# Side-chain substitutions in a minibinder against a winged helix-turn-helix regulator

The surface covered by this 79-residue minibinder had two parts: a helical stretch rich in lysine and arginine, and a largely nonpolar patch built from helices and a loop. It belongs to a winged helix-turn-helix transcriptional regulator from Bacillales. All structures and binding outcomes here were computed, not measured.

Target sequence: MDKELVIELERIVREISVIVKRKGRDILNDFPITPPQFTALVWLQEEGDMTIGELSQKMYLACSTMTDLVDRMEKNDVVERVRDTRDRRVVRIHLLDKGVALIQDVMKARQAYLSEVMSHFSEDEIKEILKHLSLLHQEMNK

Starting binder: SSQAEIAREILSRPQYLEGEISDLAEDEEEARKAKGTFSRLLSKLRKAVKESGEDSEEVKRVVPQINYLLLQFGISLEL

Predicted structure:
């Protein structure tokens, strides 16, 4: 394998990763949510209703910090506290429809950005990018 | 403990994490403030591990603060 190709591929992948992460953060500036709050919403969508303790453990945050995040998200109507139907002493955080819609809108904004970036590419060029990135992603997950 | 594993991850590559903060910050002012906070918390973490070990109460208190800062930039530590 050509060493110059590997050097360039590493640089391009690293730089694309930074660009995508920065843009994802910038996109959240247009929504009423901070990055830690968005991360919590995604956990709730993926795992279902969770206690403060469970969210704190997933996100490696202090329980007091998680309580503050949940309070703000509840005030913004994206989550609510609900009592467990099997044990009413247990309070879980439930993702509301507004929270689901927010996640979807953020993802749509991320997709719109990528669409704009590739607006000058032909459909064939986009298909080639998808093919080769998919192969790379597949190999990186082995 | 998971806090100890995260502490080791942070301490293994502090300059890389600081670089990510700079790369992901919206402007130089945000980068400067965040790197200052990161440096201060990193110093506390190093001291806590050295004096009391990675499972100490001080590590358990500092690690979540570092992780909260990193999450503001979308940086998630992988174990």
């Amino acid at each position: 394998m050509d060493k110059e190709l590997v050097i360039e591929l590493e640089r391009i992948v690293r730089e694309i990763s930074v660009i995508v992460k920065r843009k994802g953060r910038d996109i959240l500036n247009d929504f009423p949510i901070t990055p830690p709050q968005f991360t919590a919403l995604v956990w709730l969508q993926e795992e279902g209703d969770m206690t403060i303790g469970e969210l704190s453990q997933k996100m490696y945050l202090a329980c007091s910090t998680m309580t503050d995040l949940v309070d703000r998200m509840e005030k913004n109507d994206v989550v609510e506290r609900v009592r467990d139907t099997r044990d009413r002493r247990v309070v879980r955080i439930h993702l509301l429809d507004k929270g689901v819609a927010l996640i979807q809108d953020v993802m749509k904004a991320r997709q719109a950005y990528l669409s704009e970036v590739m607006s000058h590419f032909s459909e064939d060029e986009i298909k080639e990018i998808l093919k080769h990135l998919s192969l790379l992603h597949q190999e990186m997950n082995k | 403990s998971s806090q100890a594993e995260i502490a080791r991850e942070i301490l293994s590559r502090p300059q890389y994490l600081e670089g990510e903060i700079s790369d992901l910050a919206e402007d130089e002012e945000e980068a400067r403030k965040a790197k200052g906070t990161f440096s201060r918390l990193l110093s506390k973490l190093r001291k806590a591990v050295k004096e009391s070990g990675e499972d100490s109460e001080e590590v358990k208190r500092v690690v979540p603060q570092i992780n909260y800062l990193l999450l503001q930039f979308g940086i998630s530590l992988e174990l």

The binder's second and third helices faced the target's K21, R22 and R25, while its fourth lay across P36 and the M59 to A62 stretch.

## Round 1: N67->Y

Binder N67, in the fourth helix, hydrogen-bonded to the backbone of target M59 and Y60. With N67->Y in place, the binder was predicted to match the running best, so asparagine stayed. The tyrosine rested against the same residues, suggesting that packing could stand in for the hydrogen bonds.

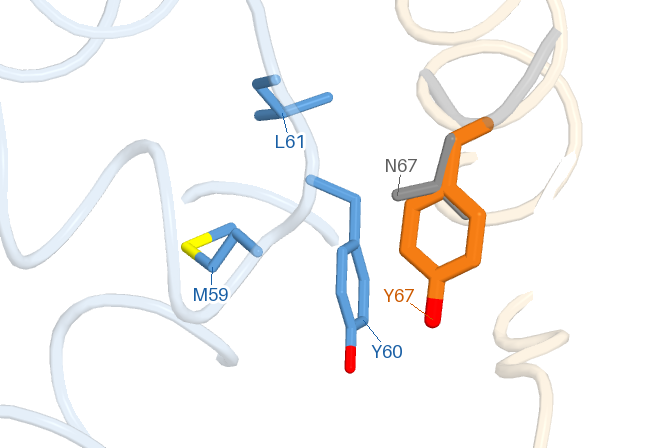
N67->Y beside target M59, Y60 and L61, with the old side chain gray, the new one orange and target residues blue. Throughout, dashed lines are the polar contacts of just the one model drawn; the text goes by what most predictions agree on, which may be fewer bonds.

## Round 2: E30->R

Binder E30, in the third helix, formed a salt bridge with target R25. Versus the running best, the E30->R variant was predicted to be much the weaker binder, and it was dropped. Positive charge now faced positive charge, and binder F73 lost its packing against R25. Repulsion in place of attraction probably unsettled this area.

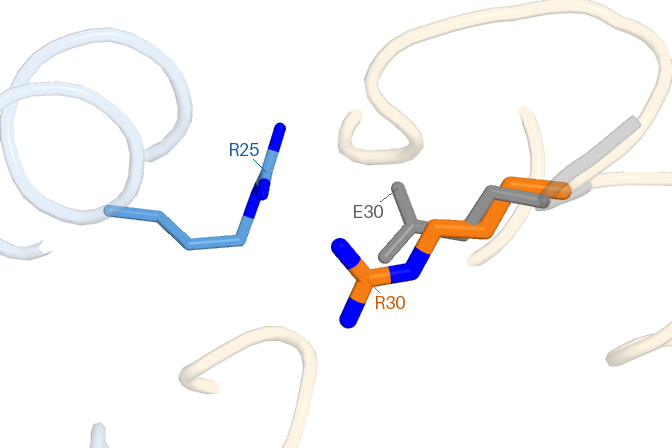
E30->R with target R25.

## Round 3: A25->I

The binder's A25, in a loop, only grazed the target's R22 and R25. Introducing A25->I left the predicted affinity about the same, and it was not kept. Isoleucine still just brushed R25, so its bulk apparently found little to grip. Neighbouring binder E26 gained packing and a salt bridge with target R22, without evident benefit.

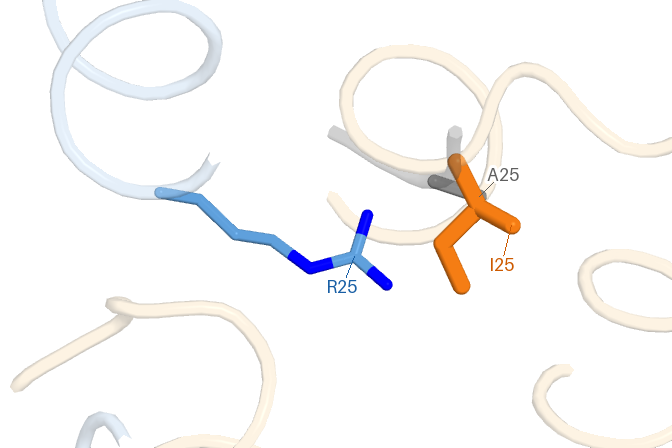
A25->I with target R25.

## Round 4: N67->D and F73->Y

Binder N67 bonded to the target backbone at M59 and Y60, and binder F73 lay against target R25. After both substitutions, what followed for predicted binding was severe impairment, and both were discarded. No reliable pose emerged. Aspartate cannot donate hydrogen bonds as asparagine does, and tyrosine adds a hydroxyl needing accommodation, but neither can be singled out.

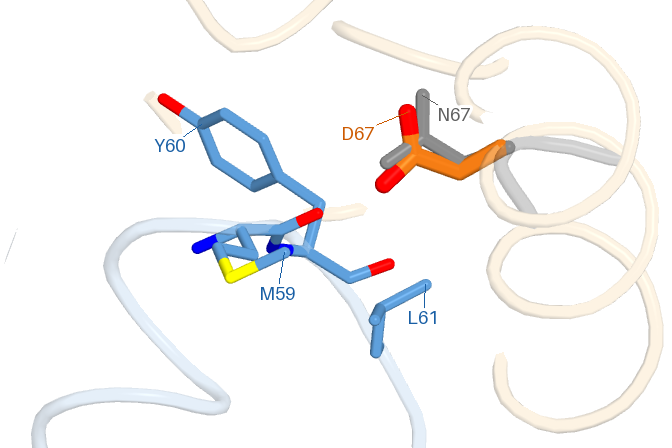
N67->D laid onto the earlier pose, with target M59, Y60 and L61.

## Round 5: P64->F

Binder P64, in the fourth helix, sat against target L61 and A62. Versus the running best, P64->F was predicted to bind far worse, so proline stayed. The variant could not be placed with confidence. A plausible reading is that the phenyl ring was too large for a spot so close to the target's loop.

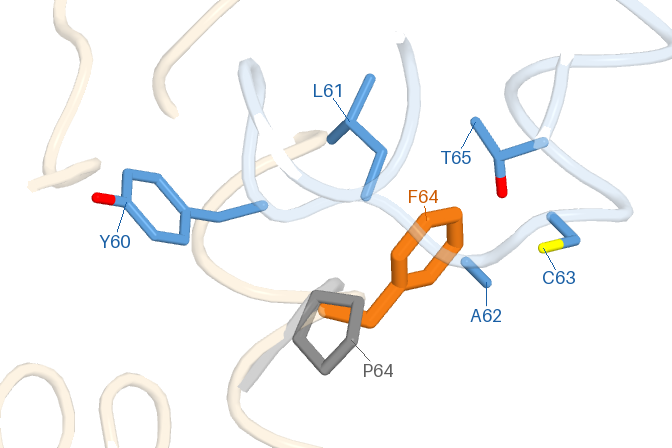
P64->F laid onto the earlier pose, with target Y60, L61, A62, C63 and T65.

## Round 6: E26->K

The binder's loop residue E26 lay near another acid, the target's D26. With E26->K, predicted binding improved, and this became the running best. The lysine made only glancing contact with target R25, while binder L71 picked up target M59. With no new salt bridge, relief of charge repulsion was the likeliest explanation.

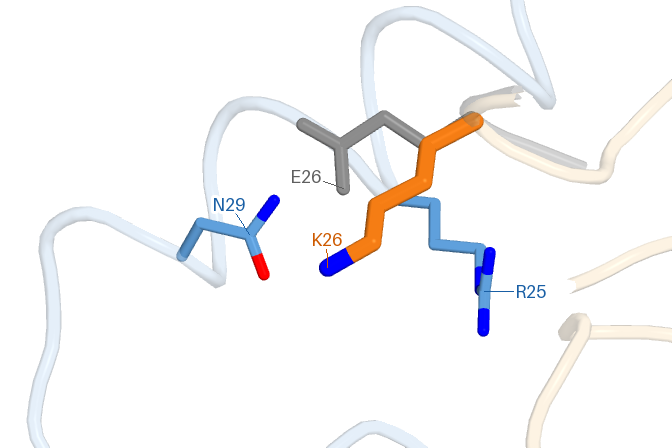
E26->K with target R25 and N29.

## Round 7: A25->L and L71->V

Binder A25 skimmed target R25, whereas binder L71, in the fourth helix, nestled against target P36, M59 and L61. With A25->L and L71->V in place, the binder was predicted to underperform the running best badly. It had no dependable pose and was set aside. Valine may have been too short to fill the patch, though the loop substitution could also have contributed.

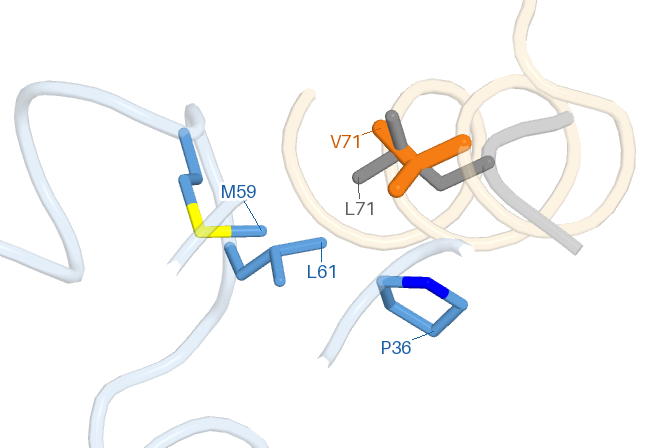
L71->V with target P36, M59 and L61.

## Round 8: Y68->K and Q72->D

In the binder's fourth helix, Y68 covered target P36, L61 and T65, while Q72 touched P36 and made a backbone hydrogen bond with target R25. Versus the running best, the double variant was probably the weaker binder by prediction, and it was not kept.

Lysine reached the same residues as tyrosine, and aspartate kept the hydrogen bond but lost P36. Replacing a broad ring and bringing charges onto a mostly nonpolar surface could each have hurt.

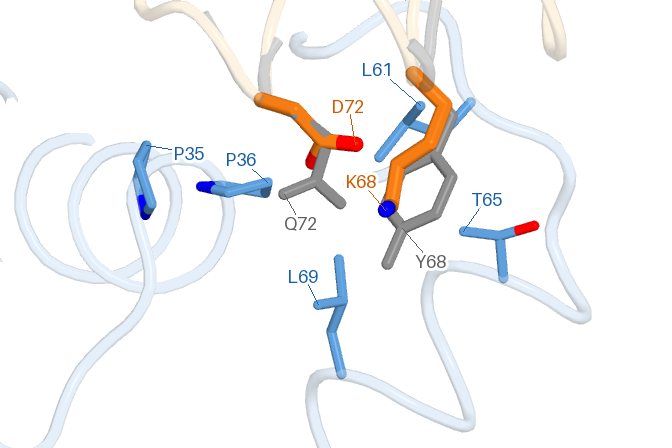
Y68->K and Q72->D with target P35, P36, L61, T65 and L69.

## Round 9: N67->I and L71->Q

Binder N67 touched target Y60 and bonded to the M59 and Y60 backbone, while binder L71 contacted target P36, M59 and L61. Together, N67->I and L71->Q compromised the predicted affinity, and neither was retained.

Isoleucine kept only the Y60 packing. Glutamine bonded to the M59 backbone and touched L61 but lost P36, while binder Y68 gained target L69. Poorer nonpolar coverage may explain the decline, though the substitutions were not separated.

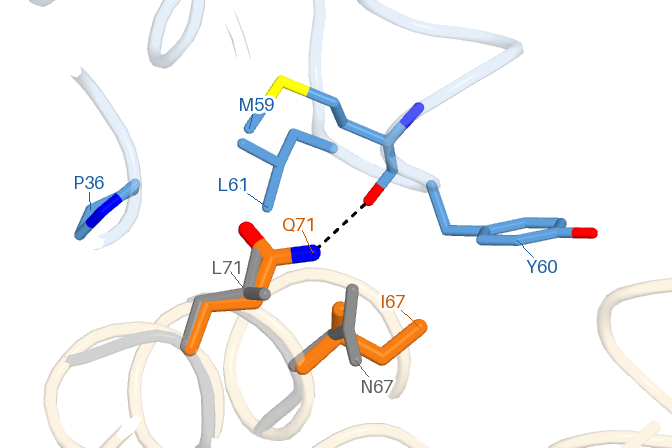
N67->I and L71->Q with target P36, M59, Y60 and L61.

## Round 10: L71->K

Binder L71, against target P36, M59 and L61, was now changed alone. What followed L71->K was a large impairment of predicted binding, so leucine remained. No trustworthy pose was found. Burying a charge among these nonpolar residues would be costly, which probably accounted for the loss.

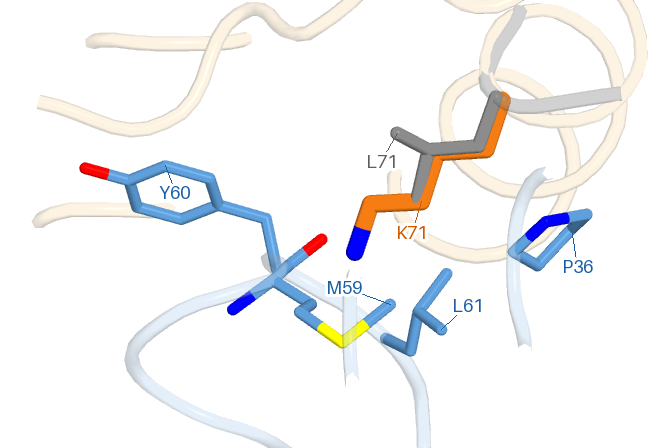
L71->K laid onto the earlier pose, with target P36, M59, Y60 and L61.

## Round 11: Q72->N

Binder Q72 leaned on target P36 and made the backbone hydrogen bond with target R25. Versus the running best, Q72->N was expected to bind about equally well, and glutamine stayed. The shorter amide preserved both interactions, so the extra methylene seemed unnecessary.

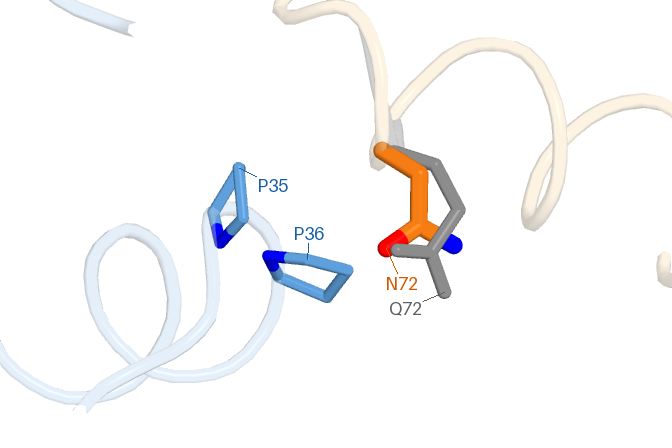
Q72->N with target P35 and P36.

## Round 12: L71->Y

Binder L71 still occupied the patch formed by target P36, M59 and L61. With L71->Y, modelled binding weakened, and the substitution was dropped. Tyrosine kept those contacts, reached target T39 and bonded to the M59 backbone. The contacts alone did not explain the loss; perhaps the rigid ring fitted less comfortably than leucine.

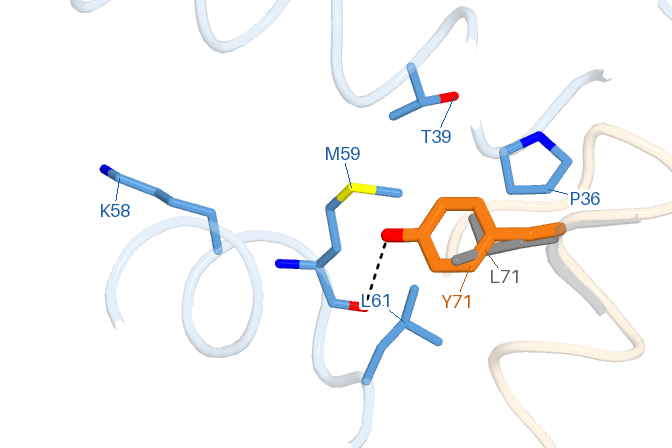
L71->Y with target P36, T39, K58, M59 and L61.

## Round 13: A34->G and P64->S

Binder A34, in the third helix, had no lasting contact with the target, and binder P64 rested on target L61 and A62. With A34->G and P64->S in place, the binder was predicted to outbind the running best, and both were carried forward.

Glycine also stayed clear of the target. Serine kept the packing and added a hydrogen bond to the A62 backbone, which proline cannot donate. Binder Y68 gained target L69, while binder N67 lost Y60 and binder L71 lost M59. The new bond may have helped, but an indirect effect of glycine could not be excluded.

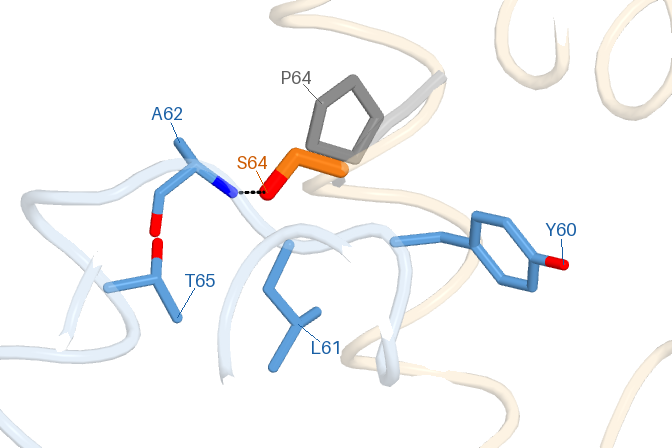
P64->S with target Y60, L61, A62 and T65.

## Round 14: Q72->N

In the new running best, binder Q72 still engaged target P36 and R25. The Q72->N variant was predicted to be about as good a binder, and was not adopted. Both interactions survived again, suggesting that the serine and glycine had not made this position more demanding.

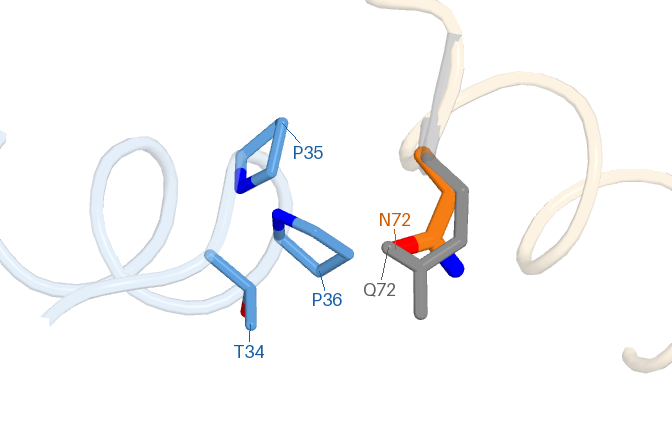
Q72->N with target T34, P35 and P36.

## Round 15: E30->A

Binder E30 remained salt-bridged to target R25. Introducing E30->A severely compromised the predicted affinity, so glutamate stayed. Alanine made no persistent contact, and R25 also lost its hydrogen bond with binder Q72 and its packing with binder F73. Since a neutral replacement hurt too, the salt bridge itself seemed important, perhaps by positioning R25 for its other partners.

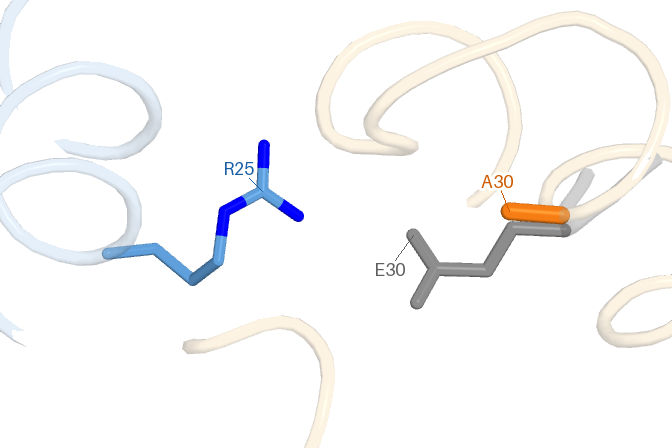
E30->A with target R25.

## Round 16: Q72->V

Binder Q72, with its P36 contact and R25 hydrogen bond on the target, was changed to a nonpolar residue. What followed Q72->V was essentially no net effect on predicted binding, and it was not kept. Both interactions persisted, and binder N67 regained its bond to the target's Y60 backbone. Valine has no polar side-chain atoms, so the R25 bond evidently did not need the amide.

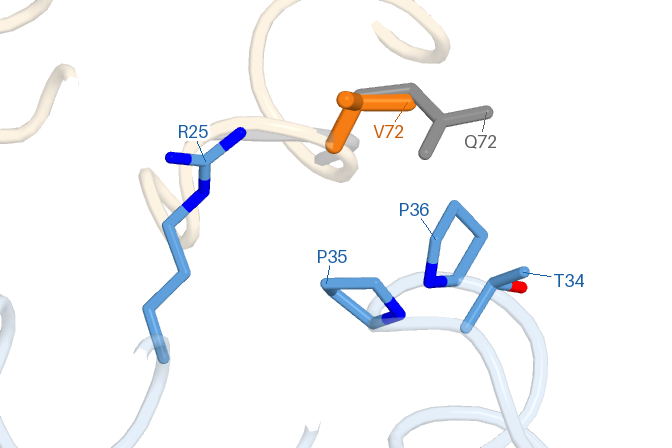
Q72->V with target R25, T34, P35 and P36.

## Round 17: N67->A

Binder N67 now hydrogen-bonded only to the backbone of target M59. Versus the running best, N67->A was predicted to bind better, and it was kept.

Alanine gave up that bond and settled against target Y60. Binder L71 gained target T39 and M59, and binder L77 reached Y60. The methyl group may have let its neighbours pack more closely, although tyrosine's earlier tolerance here argued against a simple size limit.

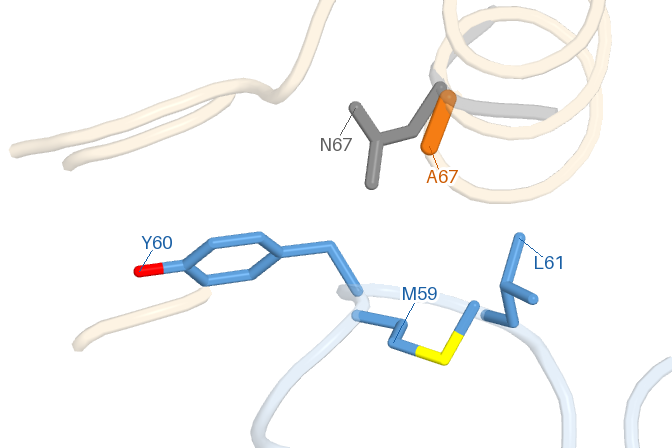
N67->A with target M59, Y60 and L61.

## The best design

The best design carried E26->K, A34->G, P64->S and N67->A. It was predicted to bind far better than the start, with a confidently modelled interface.

Final binder: SSQAEIAREILSRPQYLEGEISDLAKDEEEARKGKGTFSRLLSKLRKAVKESGEDSEEVKRVVSQIAYLLLQFGISLEL

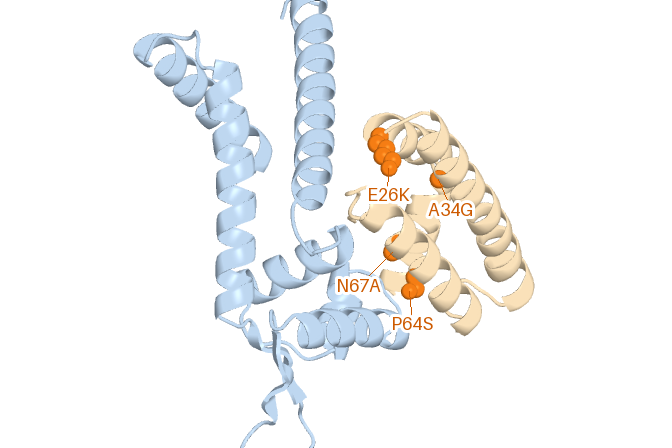
The final complex, with the target pale blue, the binder pale orange and side chains that differ from the start as orange spheres.

## What this target wants

On the basic stretch, the predictions favored glutamate at binder position 30, paired with target R25, with binder F73 alongside. Binder E20, D23 and L24 covered target V18, K21 and R22 but were never varied. Acid was not welcome everywhere: near target D26, lysine was preferred at binder position 26.

On the nonpolar patch, the predictions favored leucine at binder position 71 over lysine or tyrosine. Binder Y68 covered target P36, L61 and T65, though it was only replaced in a pair. Alanine suited binder position 67, joining binder I6 and L77 on target Y60. Small, hydrogen-bonding serine looked suitable at binder position 64, with the caveat that it arrived with G34. Binder position 72 accepted glutamine, asparagine or valine.

The predictions argued against removing or reversing the charge at binder position 30, putting a bulky ring at 64, or placing charge or an aromatic ring at 71.